The target is a methyltransferase type 11 domain-containing protein from Glycine subgenus Soja, the soybean group, and the chain used here may be a single domain of it. Its binding site comprises two strands with neighboring helices and loops. All structures and binding effects described below are computed rather than measured.

Target sequence: MCKEAAPPLPQIHCDFSSTRPHVPAKNRALRVQSTRLWAAKVLSFSLLFRDHLLLRAAAFNHSCVLCVSAGAGQEVAALRLLGIDDVTGVEILESPPLVRRADPHNLPFFDGVFDLAFTARFDEALFAAEMERVIRPGGACVVLVAESGEDEVREVVGLFRNSRLVRWSNVSDWNENGQCSFEN

Starting design, a 66-residue minibinder: MKYYIIEVEDDDIEAFIERALERNKKRPWFLGAEKVGNDVYFYFKDPDTGKIKIVKYSKDGVYYVK

This is the structural model for those sequences.
């Protein structure tokens, strides 16, 4: 039944073509989270949250926060560095223990359970709808967007069906990687 | 790069509850809702455990109720 679909895998000992073993998600996350690049990202996001979301700093202290498309957890770590402990990170590729697996177009959370949702990787209309769904009335979604065409503000705001723009701002003096990517 | 701060409307908790009800009533694990005073209780069957989960929606927040 599966002999042709199950390629000749019995070369358990003779596979010299493999250069790297599969790394379990926990070990991969630990390796990424131990790099200087990751540490630089944690610092950069902590400054973004502290300096640009100043109005939200007191709310962070007692807020339920969701980070969507949270990568290896640098945003989660940054929020916890600022004293925000109730932070949930989700990503399509998990990075335990900071980030669990979830589909950003079908988040495994009930309506209105978070006070704030954040993403640095804002992509699609269904993505905005799920962020909006899980935020309580009067809560906020914060999204980072690379600059694009002149209708960007309308396009971004229009993806949220029951929300209003509070403000937008340039962060041209901010870089996710801090100093690590510029010096070369 | 830009950030956008977008606030979810807080103008009508009853409208929020109606939207939440409409979104959830099509889910296979949604068992129903019950209004008690100014609060609404949503009942779900956890697909992993089979246990009933109860979510309370009120003017001051959203809470899990066992």
């Amino acid at each position: 039944m599966c002999k042709e679909a199950a390629p000749p895998l019995p070369q358990i000992h003779c596979d010299f073509s493999s250069t790297r073993p599969h790394v379990p998600a926990k070990n991969r996350a630990l390796r990424v989270q131990s790099t200087r690049l990751w540490a630089a990202k944690v610092l950069s996001f902590s400054l973004l949250f502290r300096d640009h979301l100043l109005l939200r700093a007191a709310a962070f202290n007692h807020s339920c926060v969701l980070c969507v498309s949270a990568g290896a957890g640098q945003e989660v770590a940054a929020l916890r560095l600022l004293g925000i402990d109730d932070v949930t990170g989700v990503e399509i590729l998990e990075s335990p223990p900071l980030v669990r697996r979830a589909d950003p177009h079908n988040l495994p959370f009930f309506d209105g359970v978070f006070d704030l949702a954040f993403t640095a990787r804002f992509d699609e209309a269904l993505f905005a709808a799920e962020m909006e769904r899980v935020i309580r009335p009067g809560g906020a979604c914060v999204v980072l967007v690379a600059e694009s065409g002149e209708d960007e503000v309308r396009e971004v705001v229009g993806l949220f069906r029951n929300s209003r723009l509070v403000r937008w701002s340039n962060v041209s003096d901010w870089n996710e990687n801090g100093q690590c990517s510029f010096e070369n | 790069m830009k950030y956008y701060i977008i606030e979810v409307e807080d103008d009508d908790i009853e409208a929020f509850i109606e939207r939440a009800l409409e979104r959830n009533k099509k889910r296979p694990w949604f068992l129903g809702a019950e209004k008690v005073g100014n609060d609404v209780y949503f009942y779900f069957k956890d697909p992993d455990t089979g246990k009933i989960k109860i979510v309370k929606y009120s003017k001051d927040g959203v809470y899990y109720v066992k």

The binder's first strand lies between target segments G138–V145 and R164–V171 and forms backbone hydrogen bonds with both. Its helix and later strands face the target's F110–G112 loop. Each mutant changes only the binder and is made from, and compared with, the running best, initially the starting design.

The I6F/D10A mutant is predicted to be advantageous and becomes the running best. In the first strand, I6 packs against target F160, whereas F6 also reaches V156, V157, S163 and L165 while keeping the backbone bond to C141. In the following loop, A10 retains contact with target P137 but loses G138. The aromatic ring plausibly fills a largely hydrophobic pocket better, although neither mutation is tested alone.

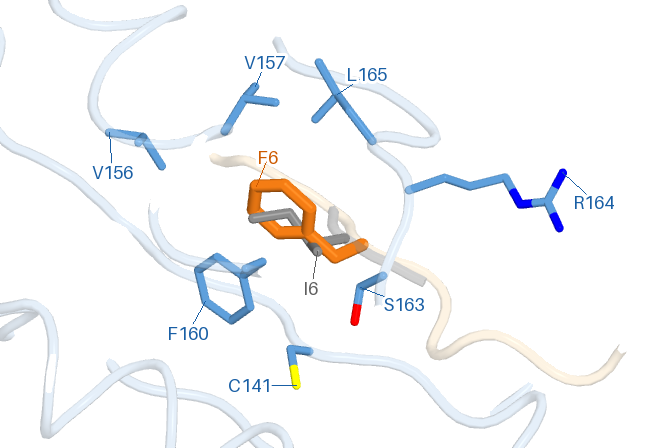
I6F is shown with the old side chain in gray, the new one in orange and target residues, including V156, V157, F160 and L165, in blue. Here and below, any dashes link polar atoms that lie close in one sampled model; a bond that most other predictions lack is treated as absent in the text.

A10L/D11A/N24Q is computed to be unfavorable. In the loop, L10 trades target P137 for G138, and position 11 has no stable contact as either residue. In the helix, N24 only grazes target D111, while Q24 meets F110. Binder K2 also loses its salt bridge to target E152, and binder R19 its contact with N162. The cost cannot be assigned to one mutation.

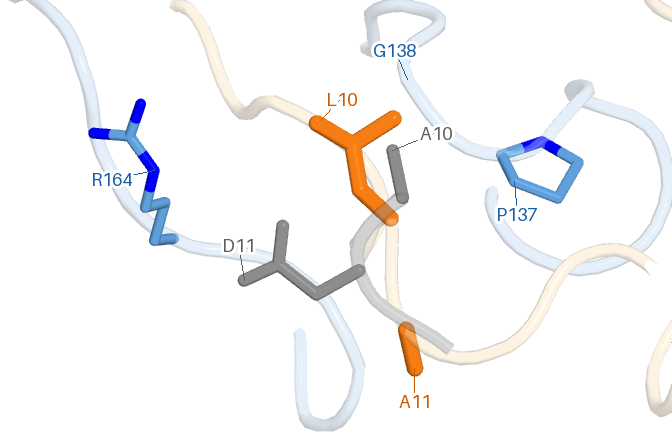
A10L and D11A are shown with target P137, G138 and R164.

K53Q, in the fourth strand, is predicted to be tolerated, with no gain, and is not kept. Both side chains merely brush target F110, which suggests that the positive charge contributes little here.

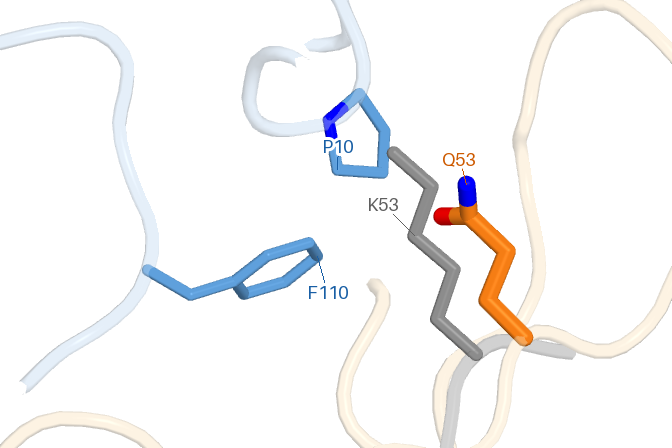
K53Q is shown with target P10 and F110.

For Y4V/I5F/V62Q, the computed effect is neutral, and the running best stands. In the first strand, V4 keeps target V143 and W168 but gives up the tyrosine's contacts with V145, V153, V156 and L165. F5 adds packing against target A140 and R167 to that against V142 and V166. In the fifth strand, Q62 keeps target G112 and loses V113. Gains at position 5 may offset losses elsewhere, and the backbone bonds at positions 4 and 5 survive.

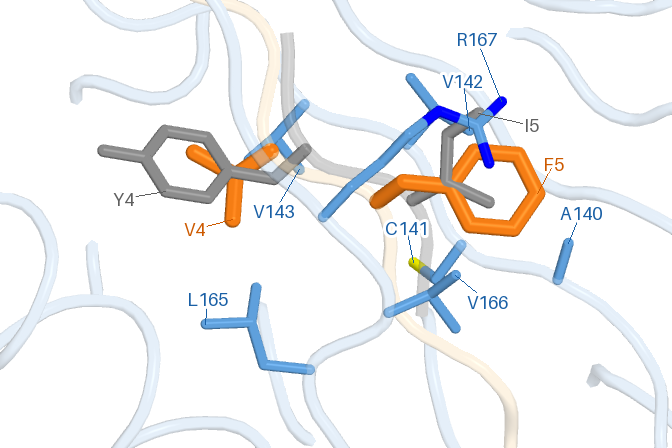
Y4V and I5F are shown with target A140, V142, V143, L165, V166 and R167.

I5V/E9S/F16I is predicted to be strongly damaging. V5 preserves the first strand's contacts with target V142 and V166 and adds R167. In the loop, S9 keeps the backbone bond to target N162 but no longer packs against it. In the helix, I16 retains target P137 and loses D111. Smaller side chains at positions 9 and 16 may leave this side of the interface underfilled, but their effects are not separated.

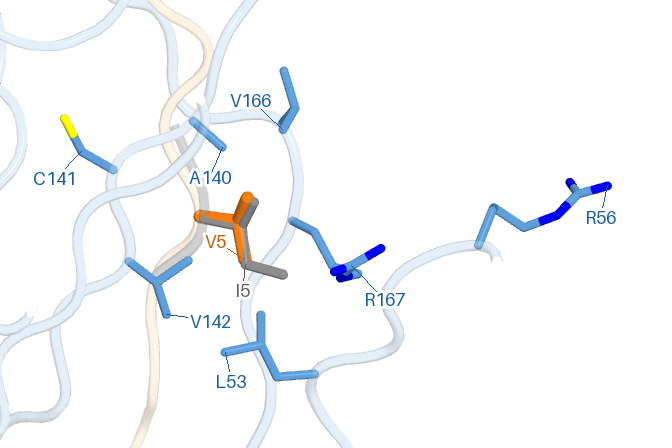
I5V is shown with target L53, V142, V166 and R167.

E7K, in the first strand, is predicted to be tolerated without improvement and is not carried forward. Side-chain packing moves from target G138 and R164 to V166, while the backbone bond to R164 persists. Since the charge can be reversed beside an arginine, the backbone probably matters more than the side chain here.

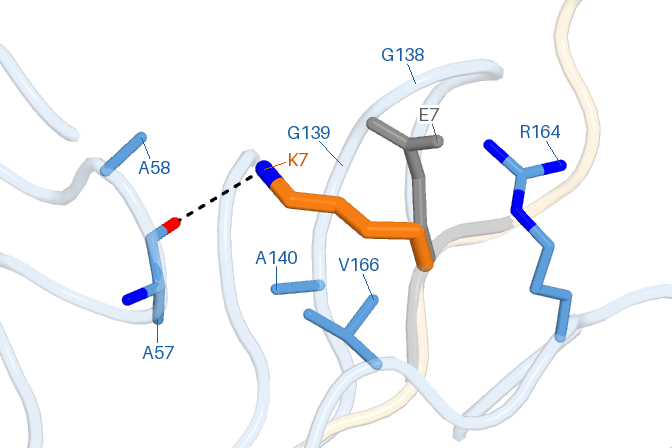
E7K is shown with target G138, R164 and V166.

The helix mutation A20Y is computed to be highly unfavorable. A20 sits against target D111, whereas Y20 has no lasting target contact. The binder shifts, breaking the backbone bonds from its M1 and K2 to target V171 and V145. A likely explanation is that tyrosine is too large for the original arrangement.

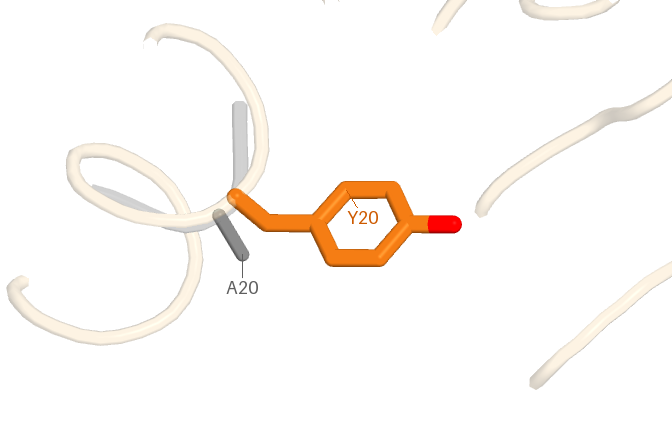
A20Y is shown with the old binder laid onto the new pose and no target residue close enough to be drawn.

R19K, also in the helix, is predicted to be damaging. R19 rests against target N162, but K19 makes no persistent contact, and binder A10 loses target P137. A new hydrogen bond from binder N24 to target D111 does not appear to compensate. Because the charge is conserved, arginine's reach and flat guanidinium group are the more likely assets.

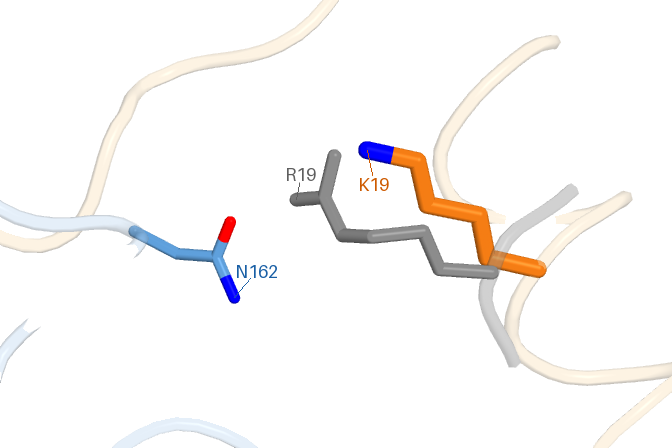
R19K is shown with target N162.

The fifth-strand mutation V62L is computed to be unfavorable. Leucine keeps target G112 but loses V113, and binder A10, Y57 and Y64 lose packing against target P137, D111 and F110, respectively. Glutamine also loses V113, yet appears in a neutral mutant, so these wider disturbances may explain the cost better than that contact does.

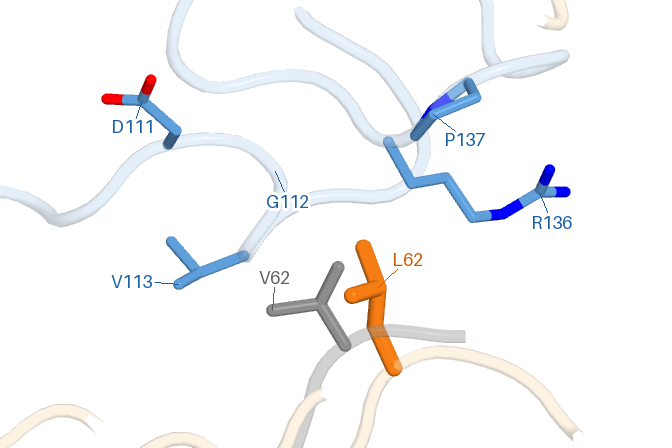
V62L is shown with target D111, G112, V113 and P137.

V55I, in the fourth strand, is predicted to be strongly advantageous and joins the running best. Both residues pack against target F110, and binder R19 now forms a hydrogen bond to target N162. The extra methyl group may fit the aromatic ring more closely while preserving the β-branching that suits a strand. The contacts alone do not account for so large an effect.

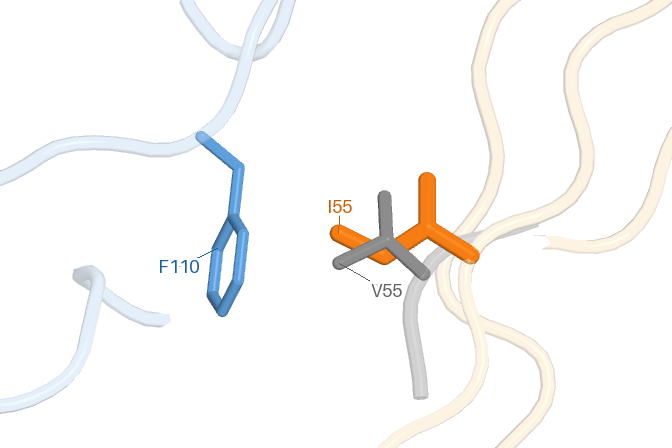
V55I is shown with target F110.

For F6Y/F44I/P47V, the computed result is highly unfavorable. Y6 loses target V157 and S163 and gains R164, placing a polar hydroxyl group at a mostly nonpolar pocket. In the third strand, I44 still meets target F110, although binder K53 no longer does. In the next loop, V47 just reaches target P8, where proline has no stable contact. Either a poorly accommodated hydroxyl or the missing ring at position 44 could contribute.

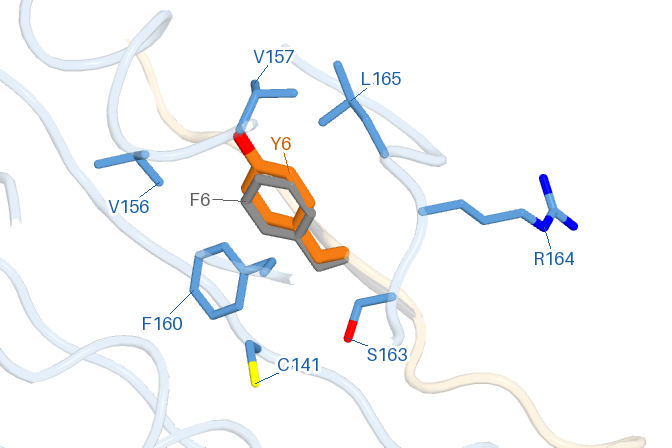
F6Y is shown with target V156, V157, F160, R164 and L165.

K2R/E14D/K66Q is predicted to be advantageous and becomes the running best. In the first strand, R2 keeps the backbone bond to target V145, the salt bridge to E152 and the packing against W168. A hydrogen bond to N170 replaces lysine's packing against S169 and N170. Helix position 14 and terminal position 66 have no stable target contact before or after. Arginine's additional hydrogen-bond donors are therefore a plausible source of the gain, though R2 is not tested alone.

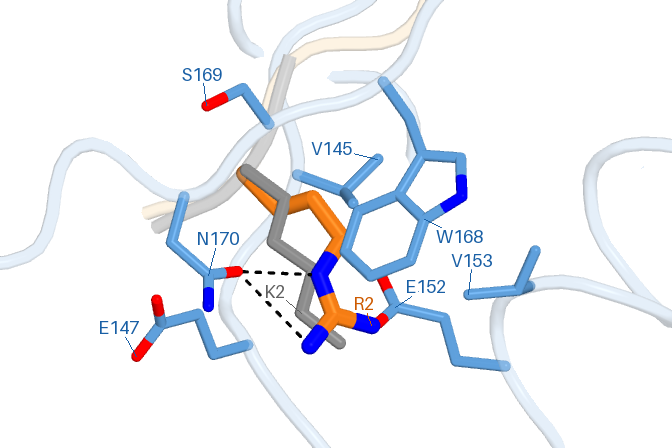
K2R is shown with target V145, E152, W168 and N170.

A10I/D46F is computed to be highly unfavorable. I10 contacts target P137, as alanine does. In the third strand, D46 lies against target F16, whereas F46 meets H13. Binder V8 loses target P137, and binder R19 loses both its hydrogen bond and its packing with N162. Added bulk at either position may disturb these contacts.

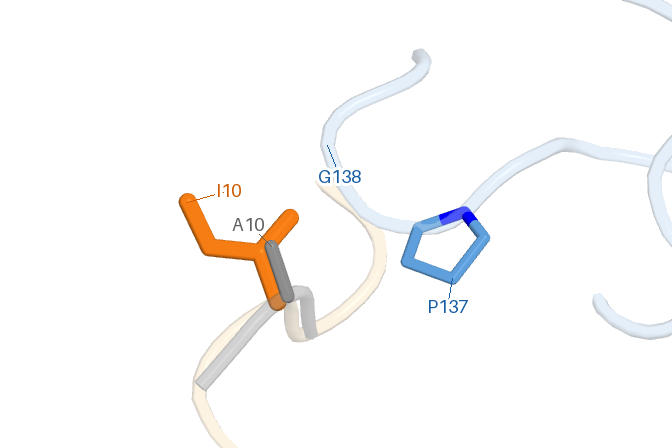
A10I is shown with target P137 and G138.

E9D/A10I/D46F is predicted to be strongly damaging. D9 retains glutamate's contacts with target N162 and S163, but I10 only skims P137 and G138, and F46 moves from target F16 to R100. Binder V8 and R19 again lose P137 and N162. Shortening the acidic side chain at position 9 does not rescue the other two mutations.

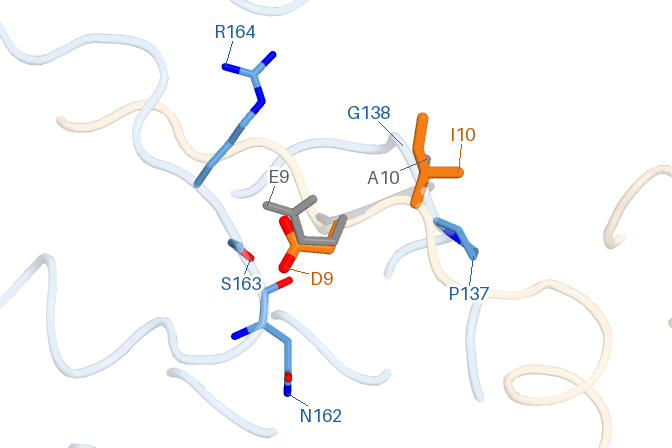
E9D and A10I are shown with target P137, G138, N162 and S163.

Y4A/R19Y/D46V is computed to be highly unfavorable. A4 keeps its backbone bond to target V143 but packs only against W168. Y19 still touches target N162, while its hydrogen bond goes to E132 instead. V46 leaves target F16 and grazes F110, and binder R2 loses its salt bridge to E152. Stripping the hydrophobic packing from position 4 may be costly, but the neutral mutant containing V4 cautions against blaming this alone.

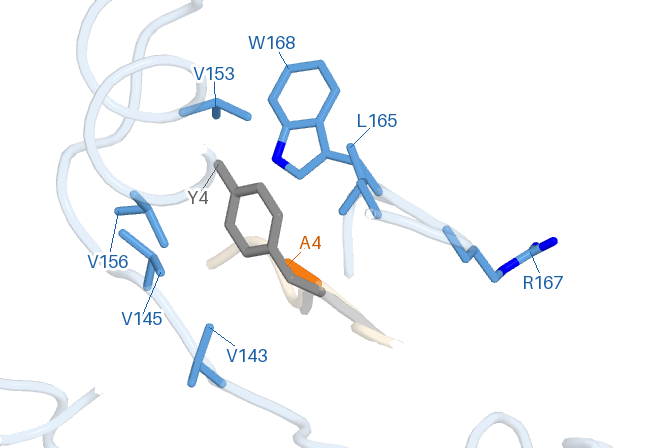
Y4A is shown with target V143, V145, V153, V156, L165 and W168.

The I13M/D46F mutant is predicted to be strongly damaging. In the helix, methionine preserves isoleucine's contact with target P137, while F46 exchanges target F16 for F110. The ring thus finds a different partner in each mutant containing it, suggesting that it has no well-fitting site. Loss of D46 recurs in large predicted setbacks, although always alongside other mutations.

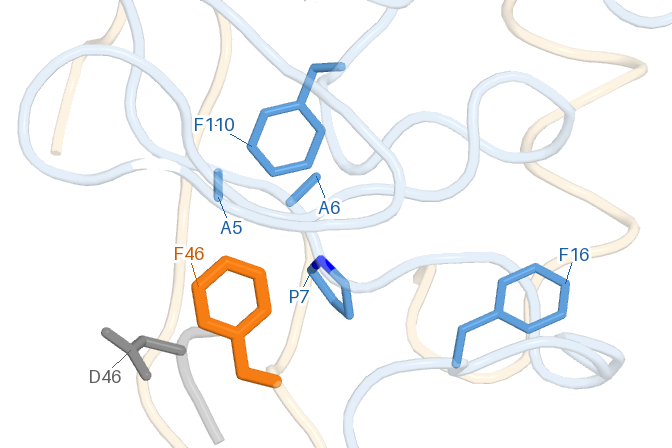
D46F is shown with target A5, A6, P7, F16 and F110.

F44Q/K45M, in the third strand, is computed to be highly unfavorable. Q44 still touches target F110, but offers it a polar amide in place of an aromatic ring. M45 loses lysine's marginal contact with target F16. Binder V8 and I13 also lose target P137, and binder R19 its hydrogen bond to N162. Together with the mutant containing I44, this suggests a preference for phenylalanine at position 44 without isolating it.

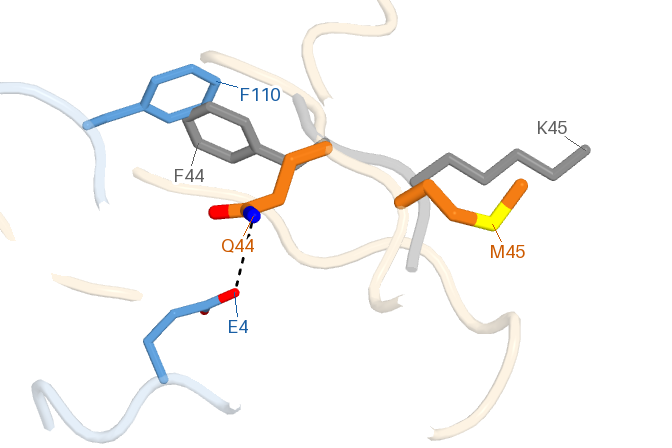
F44Q and K45M are shown with target E4 and F110, with the old binder laid onto the new pose.

The best design overall carries K2R/I6F/D10A/E14D/V55I/K66Q. Its predicted binding is much better than that of the starting design, and its interface is modelled with confidence.

Final design: MRYYIFEVEADDIDAFIERALERNKKRPWFLGAEKVGNDVYFYFKDPDTGKIKIIKYSKDGVYYVQ

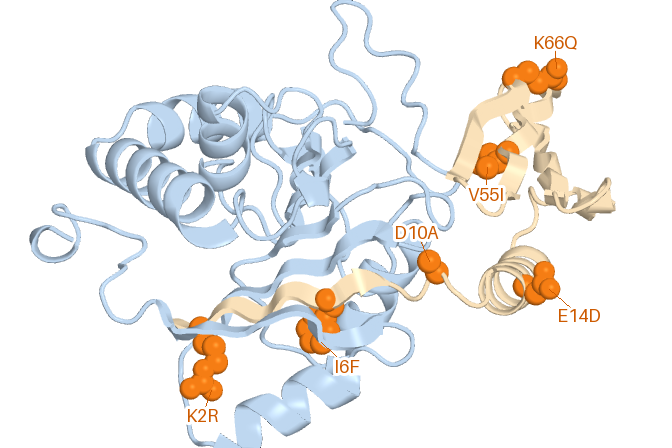
The final complex is shown with the target in pale blue, the binder in pale orange and the side chains that differ from the start as orange spheres.

The predictions favor a binder whose first strand pairs with both target strands and presents F6 to the hydrophobic pocket around target V156, V157, F160 and L165. Binder R2 suits target E152 and N170, and positions 4 and 5 supply nonpolar packing with some latitude in size. Around the target's F110–V113 loop, the favored binder residues are I55, a small A20 and V62, probably supported by F44 and F16. Binder R19 is preferred beside target N162, whereas charge appears to matter little at positions 7 and 53. The clearest mutations to avoid are A20Y, R19K and V62L. Combined mutants also argue, less directly, against bulk at binder position 10, a hydroxyl on the ring at position 6, and replacement of F44 or D46.